Designing a minibinder against a Xanthomonadaceae recombinase

The target is a tyrosine-type recombinase/integrase from Xanthomonadaceae, or possibly one domain of it.

Target sequence: MALRAGVVGRCRADRECTNAALRCRHGEAARALEFTILTAARTGMTLGAFPREIDLTAATRTVPGNRMKAKTEHTIPLPAAAIALARPRMERNLLFPNDHSNQPLSENAMLALLKRMGYRHVTVHGFRSTFKDWTSETTDFPDDLSDAALAHRIRDKARAAYKRGTMLEKRRRPMEAWENYFLGRLHT

Starting binder, 68 residues: MNFFVVISEKMPNLQFSKAQKRQSLPYFARIFAVEDEYEDTDDEEERQKFSEEALEIFLEMLREVANQ

In silico complex, binder last:
Amino acid sequence: MALRAGVVGRCRADRECTNAALRCRHGEAARALEFTILTAARTGMTLGAFPREIDLTAATRTVPGNRMKAKTEHTIPLPAAAIALARPRMERNLLFPNDHSNQPLSENAMLALLKRMGYRHVTVHGFRSTFKDWTSETTDFPDDLSDAALAHRIRDKARAAYKRGTMLEKRRRPMEAWENYFLGRLHT
Amino acid sequence: MNFFVVISEKMPNLQFSKAQKRQSLPYFARIFAVEDEYEDTDDEEERQKFSEEALEIFLEMLREVANQ
Repeated sequence: MALRAGVVGRCRADRECTNAALRCRHGEAARALEFTILTAARTGMTLGAFPREIDLTAATRTVPGNRMKAKTEHTIPLPAAAIALARPRMERNLLFPNDHSNQPLSENAMLALLKRMGYRHVTVHGFRSTFKDWTSETTDFPDDLSDAALAHRIRDKARAAYKRGTMLEKRRRPMEAWENYFLGRLHT
Repeated sequence: MNFFVVISEKMPNLQFSKAQKRQSLPYFARIFAVEDEYEDTDDEEERQKFSEEALEIFLEMLREVANQ
């Protein structure tokens, strides 16, 4: 029991309640929710995700600047499970479309799924808070790194330029650790 | 249900063709990004600006796509 992922990170209720039930579900809302959690994304970033934003070889997603508040394109490292979700979806008009209409999922589809799974106290946005708290409580990663992973604006122009050059590869480790935590993989 | 959800759900019934629906997707992706910013702030002035931005993108979409 002590070898379970629950020994690390005290945001266990959201992870434990959601991971097992979510992976058993069929449908685009379940896959979109899984991708959102694994990448610490906002809802809209997943609803509007295009296959052309995904680089399967580099394991990245690049969001064009016209969808970023800072107006600069933003590149996100993708953990292996997020790549596995994206790989069979590369020929679609959207990464996670409504199955029947090829249109975006409803903006509430993922929240409605959480409610149907019995998690009425959990929101999609809440997983971003869980990621931030988990990073702060269980790792030595600096707050600037977790803020960059959440796509929070860096107001200092000099710091923003410096961090763009080093942040992508630095963010892979916390995203991989987050992946392991969410999926309940064993640690030593 | 917020303002952006109503726009997204009600206005696709404008009888868009398959091609027009596909052409609209980048505009809806931009609207979703603005909706994320709207949800992340409690400042009423910022919320108003984001609402105006979403409406502007939607009107741009109608002008560029619905006139096909």

The site centres on a helical stretch of the target, Thr43 to Gly48, bordered by loops carrying Arg42, Phe50, Asn66 to Lys71, Asn93, Leu94 and Ser101 to Glu107. The starting binder lays its helix 2 across this surface. Every effect below is judged from a predicted interface, so structures and outcomes alike are computed, not measured. Mutations always refer to the binder, and each mutant is built from and compared with the current lead, initially the starting design.

What does F4Y/K21S do? Binder Phe4, in helix 1, grazes target Glu107, while Lys21 in helix 2 rests against target Gln103.

Result: Predicted binding is essentially unchanged, and the starting design stays. Neither new residue keeps a steady contact, which suggests the old contacts contribute little.

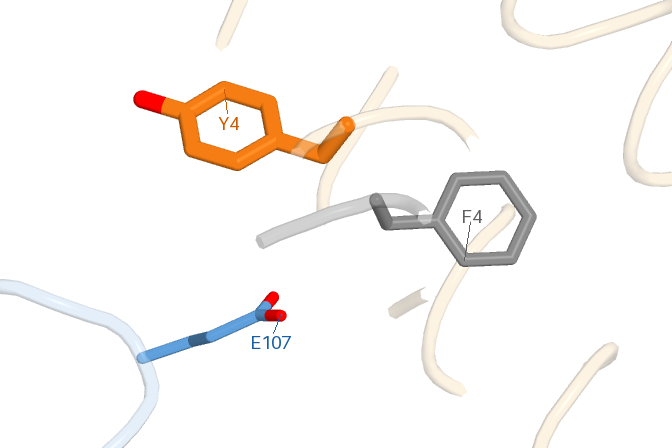
F4Y near target Glu107, with the old side chain gray, the new one orange and target residues blue. In every panel, a dashed line is a polar contact in that particular model; the description keeps to bonds found in a majority of the models.

How does R22D/L25I/A29Q fare? In helix 2, Arg22 hydrogen-bonds to target Asn93, Leu25 nestles among target Phe50, Asn93, Leu94 and Pro104, and Ala29 meets target Gly48, Phe50 and Arg67.

Result: Predicted binding is far weaker, and the mutant is dropped. It has no reliable placement on the target. Glutamine may be too large for the alanine's space, though either other mutation could contribute.

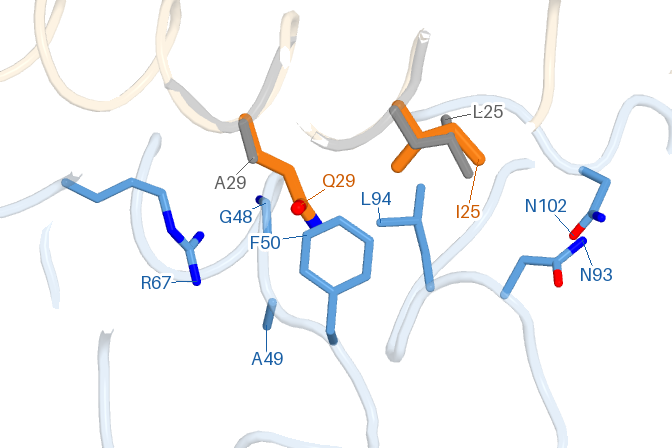
L25I and A29Q laid onto the earlier pose, near target Gly48, Phe50, Arg67, Asn93 and Leu94.

What follows from R30M/E53D? Binder Arg30 in helix 2 lies against target Asn66, and Glu53 in helix 3 just reaches target Lys71.

Result: The modelled interaction gets much weaker, so the current lead stands. No dependable binding position emerges. Methionine may suit this polar edge poorly, but such sparse contacts hardly explain so large a loss.

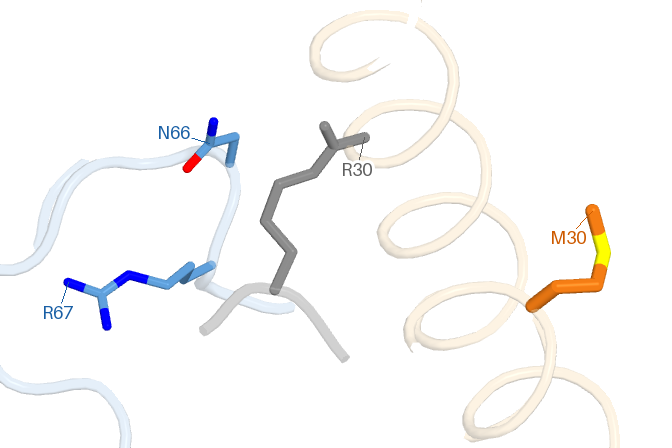
R30M laid onto the earlier pose, beside target Asn66 and Arg67.

Consider F32S/E35K, both in helix 2. Phe32 covers target Gly44, Leu47 and Pro104, while Glu35 sits by the like-charged target Glu107. What happens?

Result: Predicted binding weakens sharply, and neither mutation is kept. The model cannot place this mutant with confidence. Lysine should relieve the repulsion, so the likelier cause is serine leaving a nonpolar patch uncovered.

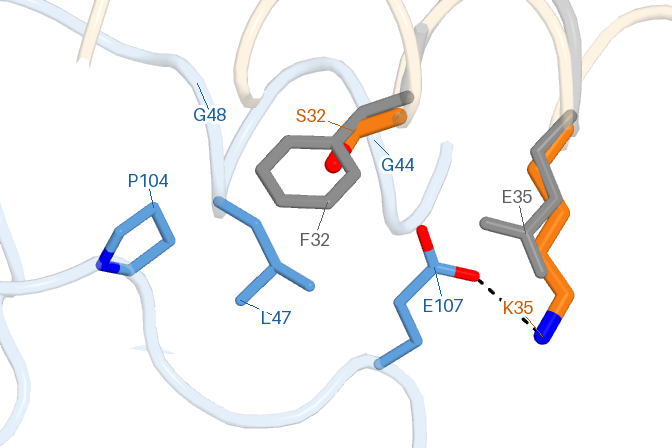
F32S and E35K with target Gly44, Leu47, Pro104 and Glu107.

What about M1H/L25V/P26I? Binder Met1, in the terminal loop, has no steady contact, Leu25 sits among target Phe50, Asn93, Leu94 and Pro104, and Pro26 in helix 2 touches target Phe50.

Result: The modelled interaction becomes far weaker, and the mutant is discarded. Its position is uncertain. Valine and isoleucine branch next to the backbone and may fit badly here, a suspicion that also suits the earlier L25I.

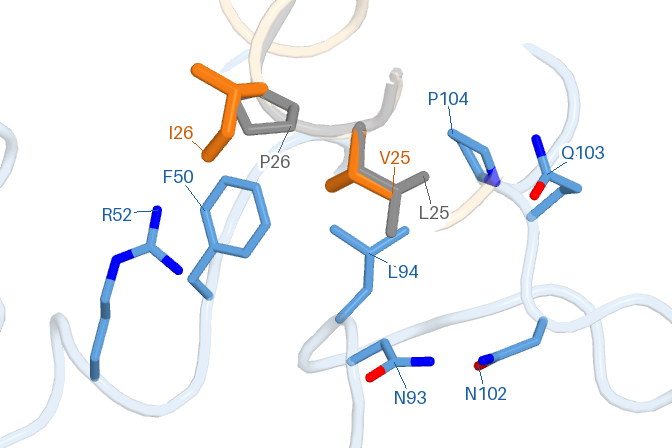
L25V and P26I laid onto the earlier pose, near target Phe50, Arg52, Asn93 and Leu94.

Where does Q15E/K21E/P26E lead? Binder Gln15 is in a loop with no lasting contact, Lys21 touches target Gln103, and Pro26 touches target Phe50.

Result: Predicted binding is stronger, and this becomes the current lead. Binder Glu26 still leans on target Phe50 and adds a salt bridge to target Arg52. That bridge is the likeliest reason, since Glu15 and Glu21 make no steady contacts, though the mutations are not tested separately.

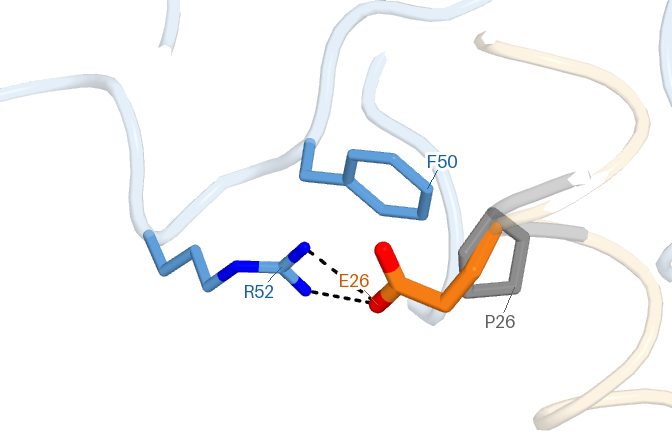
P26E with target Phe50 and Arg52.

How does L25N/F32L/F50Y compare? Binder Leu25 contacts target Phe50, Asn93, Leu94 and Pro104, and Phe32 covers target Gly44, Leu47 and Pro104. The binder's own Phe50, in helix 3, has no steady partner.

Result: The modelled interaction gets stronger, and all three mutations carry forward. Asn25 stays against target Phe50 and Leu94 while hydrogen-bonding to target Asn93 and the Asn102 backbone. Leu32 covers the same patch as before, Tyr50 brushes target Lys69, and binder Phe28 now settles on target Gln103 and Pro104. An amide plausibly suits the partly polar pocket at position 25, but the credit may be shared.

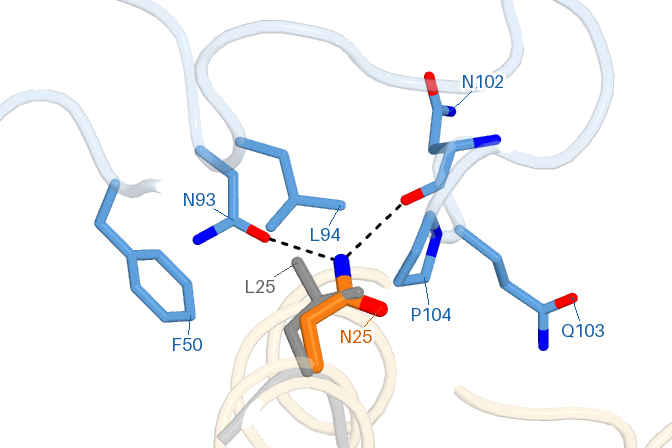
L25N among target Phe50, Asn93, Leu94 and Asn102.

What is the effect of F28A/D36T/D40N, all in helix 2? Phe28 lies on target Gln103 and Pro104, Asp36 touches target Arg42 and hydrogen-bonds to the target backbone at Gly44 and Met45, and Asp40 forms a salt bridge with Arg42.

Result: Predicted binding is much weaker, leaving the current lead in place. No trustworthy pose is found. Losing an aromatic ring and the negative charges near target Arg42 probably removes several supports at once.

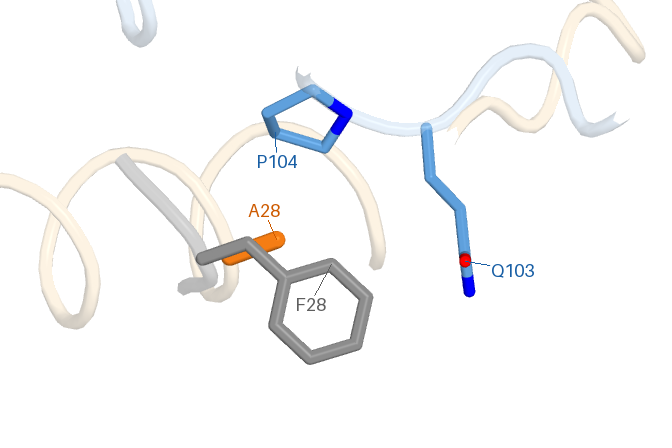
F28A laid onto the earlier pose, by target Gln103 and Pro104.

Take V5I/E21D/L32Y. Binder Val5 in helix 1 skims target Ser106, Glu21 skims target Ser101 and Asn102, and Leu32 covers target Gly44, Leu47 and Pro104. What changes?

Result: The modelled interaction gets far weaker, and the mutant is set aside. Its placement is unreliable. Since phenylalanine is tolerated at 32, tyrosine's added hydroxyl is the main suspect, perhaps lacking room or a partner.

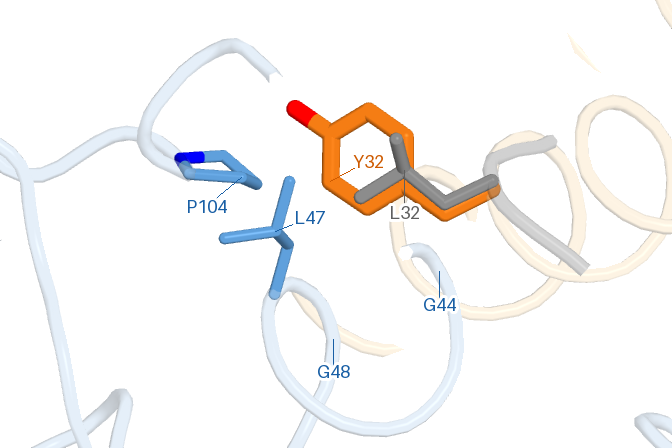
L32Y laid onto the earlier pose, against target Gly44, Leu47 and Pro104.

What comes of P12R/E37D? Binder Pro12 in helix 1 makes no steady contact, while Glu37 in helix 2 forms a salt bridge with target Arg42 and touches target Lys69.

Result: Stronger binding is predicted, making this the current lead. Arg12 hydrogen-bonds to the target backbone at Pro104 and Leu105, and Asp37 keeps the glutamate's contacts. Binder Met11 gains a backbone hydrogen bond to target Gln103, which binder Glu21 now touches too, and binder Asp36 gains a salt bridge to target Arg42. Arginine's reach probably anchors helix 1, although E37D may also help.

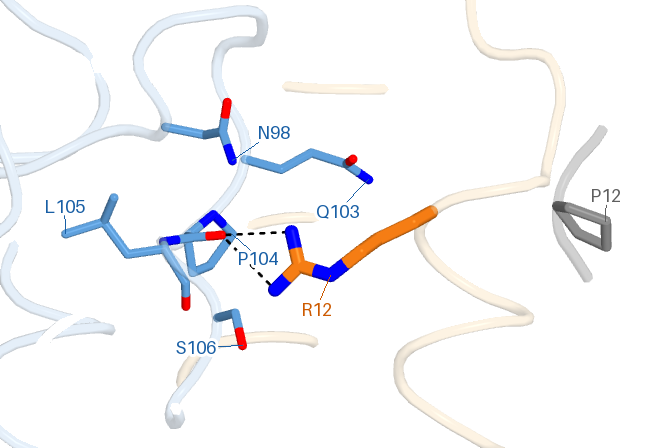
P12R, with the old binder laid onto the new pose, near target Gln103, Pro104 and Leu105.

How does R12L/R30F/E35V perform? Binder Arg12 bonds to the target backbone at Pro104 and Leu105, Arg30 contacts target Asn66 and Arg67, and Glu35 remains near target Glu107.

Result: Predicted binding is far weaker, so nothing is kept. The binder shifts, all three new side chains only graze the target, and binder Glu53 loses the salt bridge it has formed with target Lys71. Leucine cannot make arginine's side-chain hydrogen bonds, which likely explains part of the loss.

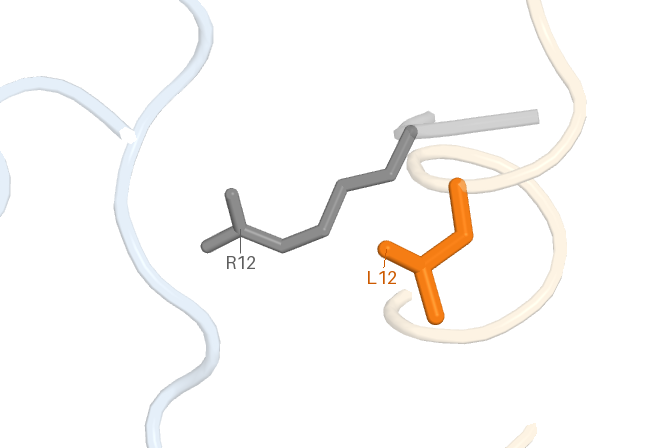
R12L, with the old binder laid onto the new pose and no target residue close enough to draw.

What does R22K/R30K do? Binder Arg22 now simply rests on target Asn93, and Arg30 on target Asn66 and Arg67.

Result: The modelled interaction holds about level, and the current lead remains. Lys22 keeps target Asn93, while Lys30 touches only target Arg67. Either long, basic side chain seems adequate at these positions.

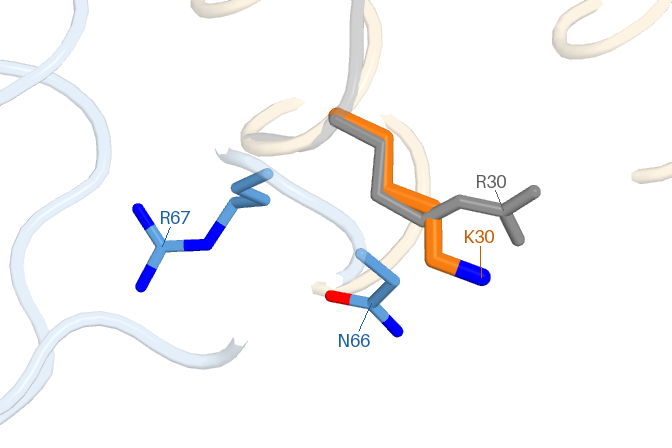
R30K beside target Asn66 and Arg67.

How about E26L/F28L/A29G? Binder Glu26 touches target Phe50 and pairs with target Arg52, Phe28 lies on target Gln103 and Pro104, and Ala29 meets target Gly48, Phe50 and Arg67.

Result: Much weaker binding is predicted, and the mutant is dropped. The model finds no convincing pose. The salt bridge is no longer possible, two packing groups shrink, and glycine may loosen the helix, so the causes cannot be separated.

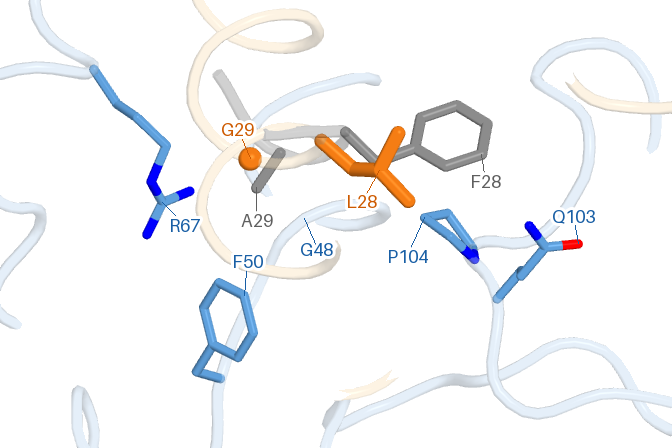
A29G and F28L laid onto the earlier pose, near target Gly48, Phe50, Arg67, Gln103 and Pro104.

What happens with M11L/N25G/E53D? Binder Met11 in helix 1 bonds through its backbone to target Gln103, Asn25 bonds to target Asn93 and Asn102, and Glu53 pairs with target Lys71.

Result: The modelled interaction gets weaker, and the current lead stays. Leu11 preserves the backbone bond, but Gly25 merely brushes target Phe50, and binder residues 21 and 22 lose their contacts. Asp53 seems too short to reach target Lys71. The changes at 25 and 53 probably account for the decline.

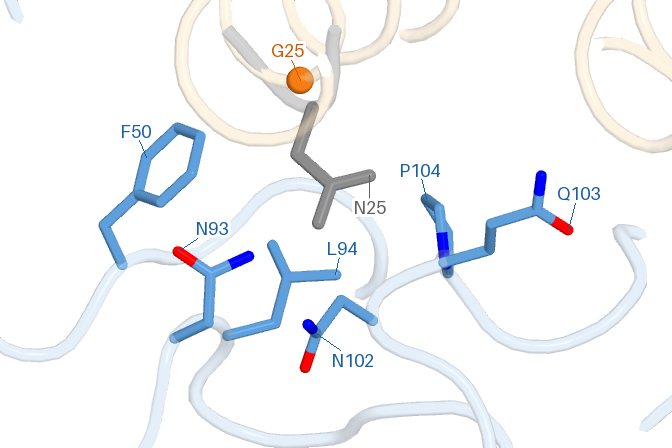
N25G with target Phe50, Asn93, Leu94 and Asn102.

Consider L32R/E53K, where binder Leu32 covers target Gly44, Leu47 and Pro104, and Glu53 pairs with target Lys71. How does it fare?

Result: Predicted binding becomes far weaker, and both mutations are discarded. No pose is dependable. A charge on the nonpolar patch and a lysine facing another lysine could each be costly.

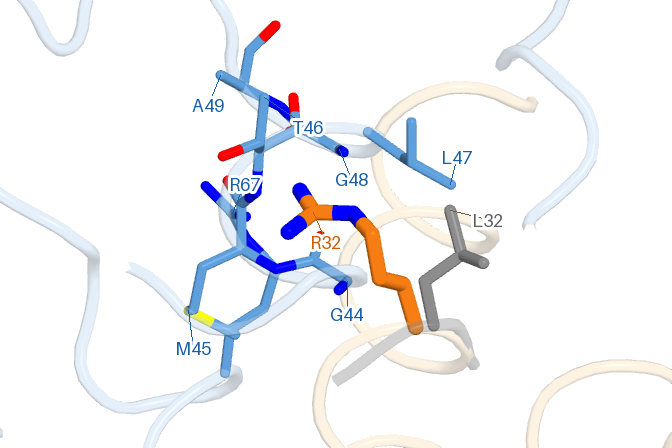
L32R laid onto the earlier pose, near target Gly44, Leu47 and Gly48.

What follows from D36E/D40N? Both binder aspartates form salt bridges with target Arg42, and Asp36 also bonds to the target backbone at Gly44 and Met45.

Result: Predicted binding is weaker, so the aspartates stay. Glu36 bonds to the target backbone at Thr43 and Gly44 instead, Asn40 hardly reaches target Arg42, and neither forms a salt bridge. Binder Arg12 also loses its bond to target Leu105. Both length and charge appear to matter around Arg42.

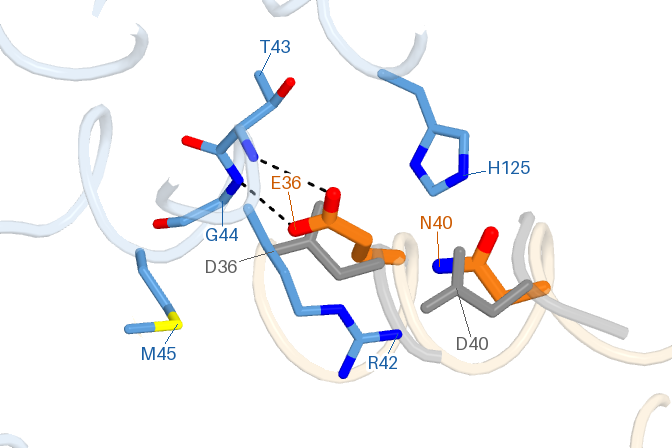
D36E and D40N with target Arg42, Thr43, Gly44 and Met45.

Where does N25D/A29G/D37T land? Binder Asn25 bonds to target Asn93 and Asn102, Ala29 meets target Gly48, Phe50 and Arg67, and Asp37 pairs with target Arg42.

Result: The modelled interaction gets much weaker, and the mutant is not kept. Its placement is doubtful. Aspartate lacks asparagine's hydrogen-bond donor, glycine removes a packing methyl, and threonine cannot form a salt bridge, so any might be responsible.

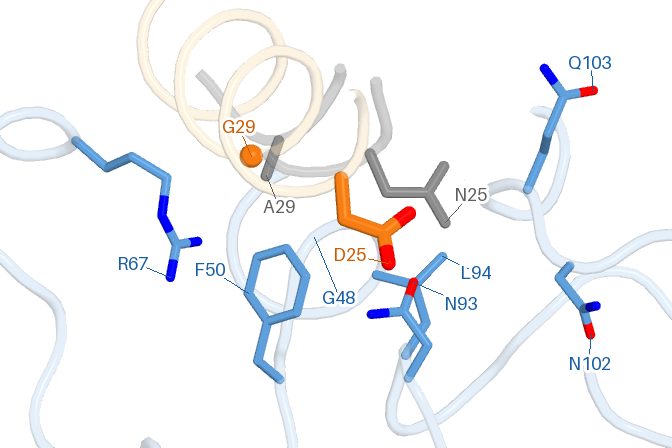
N25D and A29G laid onto the earlier pose, near target Gly48, Phe50, Asn93 and Asn102.

What does L32R/E53D do? Binder Leu32 sits on target Gly44, Leu47 and Pro104, and Glu53 pairs with target Lys71.

Result: Far weaker binding is predicted, and the current lead holds. Arg32 forms a salt bridge with target Glu107 and bonds to the target's Leu105 backbone, but the binder shifts. Binder Met11 and Arg12 lose their hydrogen bonds, and Asp53 has no steady contact. The new bonds seem to come at the expense of the helix 1 anchor.

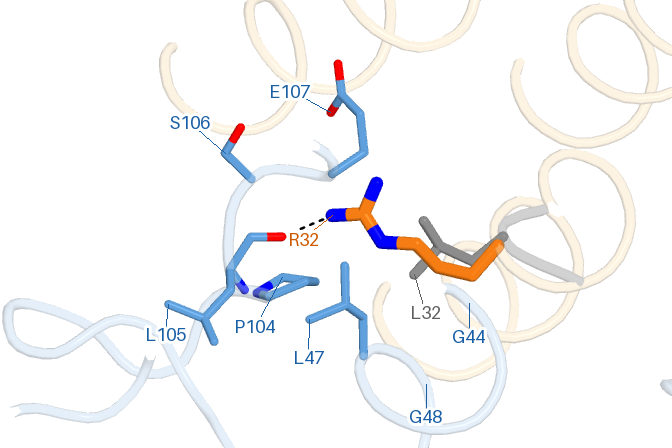
L32R with target Gly44, Leu47, Leu105 and Glu107.

The best design overall carries P12R/Q15E/K21E/L25N/P26E/F32L/E37D/F50Y. Its modelled interface is confident, and its predicted binding is far stronger than the starting design's.

Final sequence: MNFFVVISEKMRNLEFSKAQERQSNEYFARILAVEDDYEDTDDEEERQKYSEEALEIFLEMLREVANQ

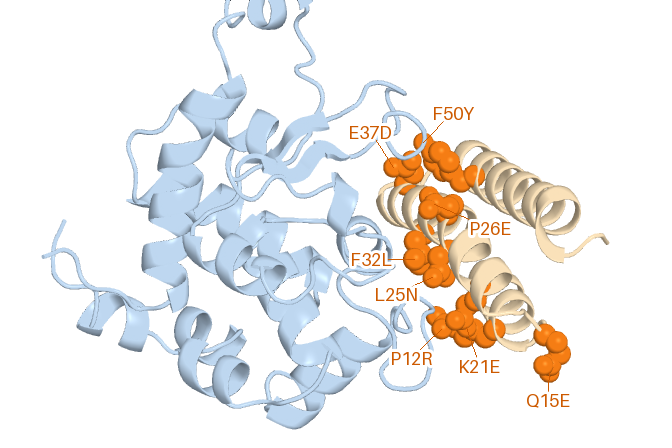
The whole final complex, with the target pale blue, the binder pale orange and side chains that differ from the start as orange spheres.

The predictions favor a binder whose helix 2 has a compact nonpolar middle: Ala29 against target Gly48, Phe28 on target Gln103 and Pro104, and leucine or phenylalanine at 32 over target Leu47. On one side, they favor Asn25 bonding to target Asn93 and Asn102, Glu26 facing target Arg52, and arginine or lysine at 22 and 30. On the other, they favor acids at 36, 37 and 40 around target Arg42, with aspartate at 36. From helix 1, Arg12 holds the target backbone at Pro104 and Leu105, while in helix 3 Glu53 reaches target Lys71 and Tyr50 hydrogen-bonds to target Lys69.

The predictions disfavor serine, tyrosine or arginine at binder position 32, glycine or glutamine at 29, and valine, isoleucine, glycine or aspartate at 25. They also argue against nonpolar replacements for Arg12, Glu26 or Arg30, shortening Glu53, and neutralizing the acids near target Arg42. Because every mutant combines mutations, each of these preferences is an inference.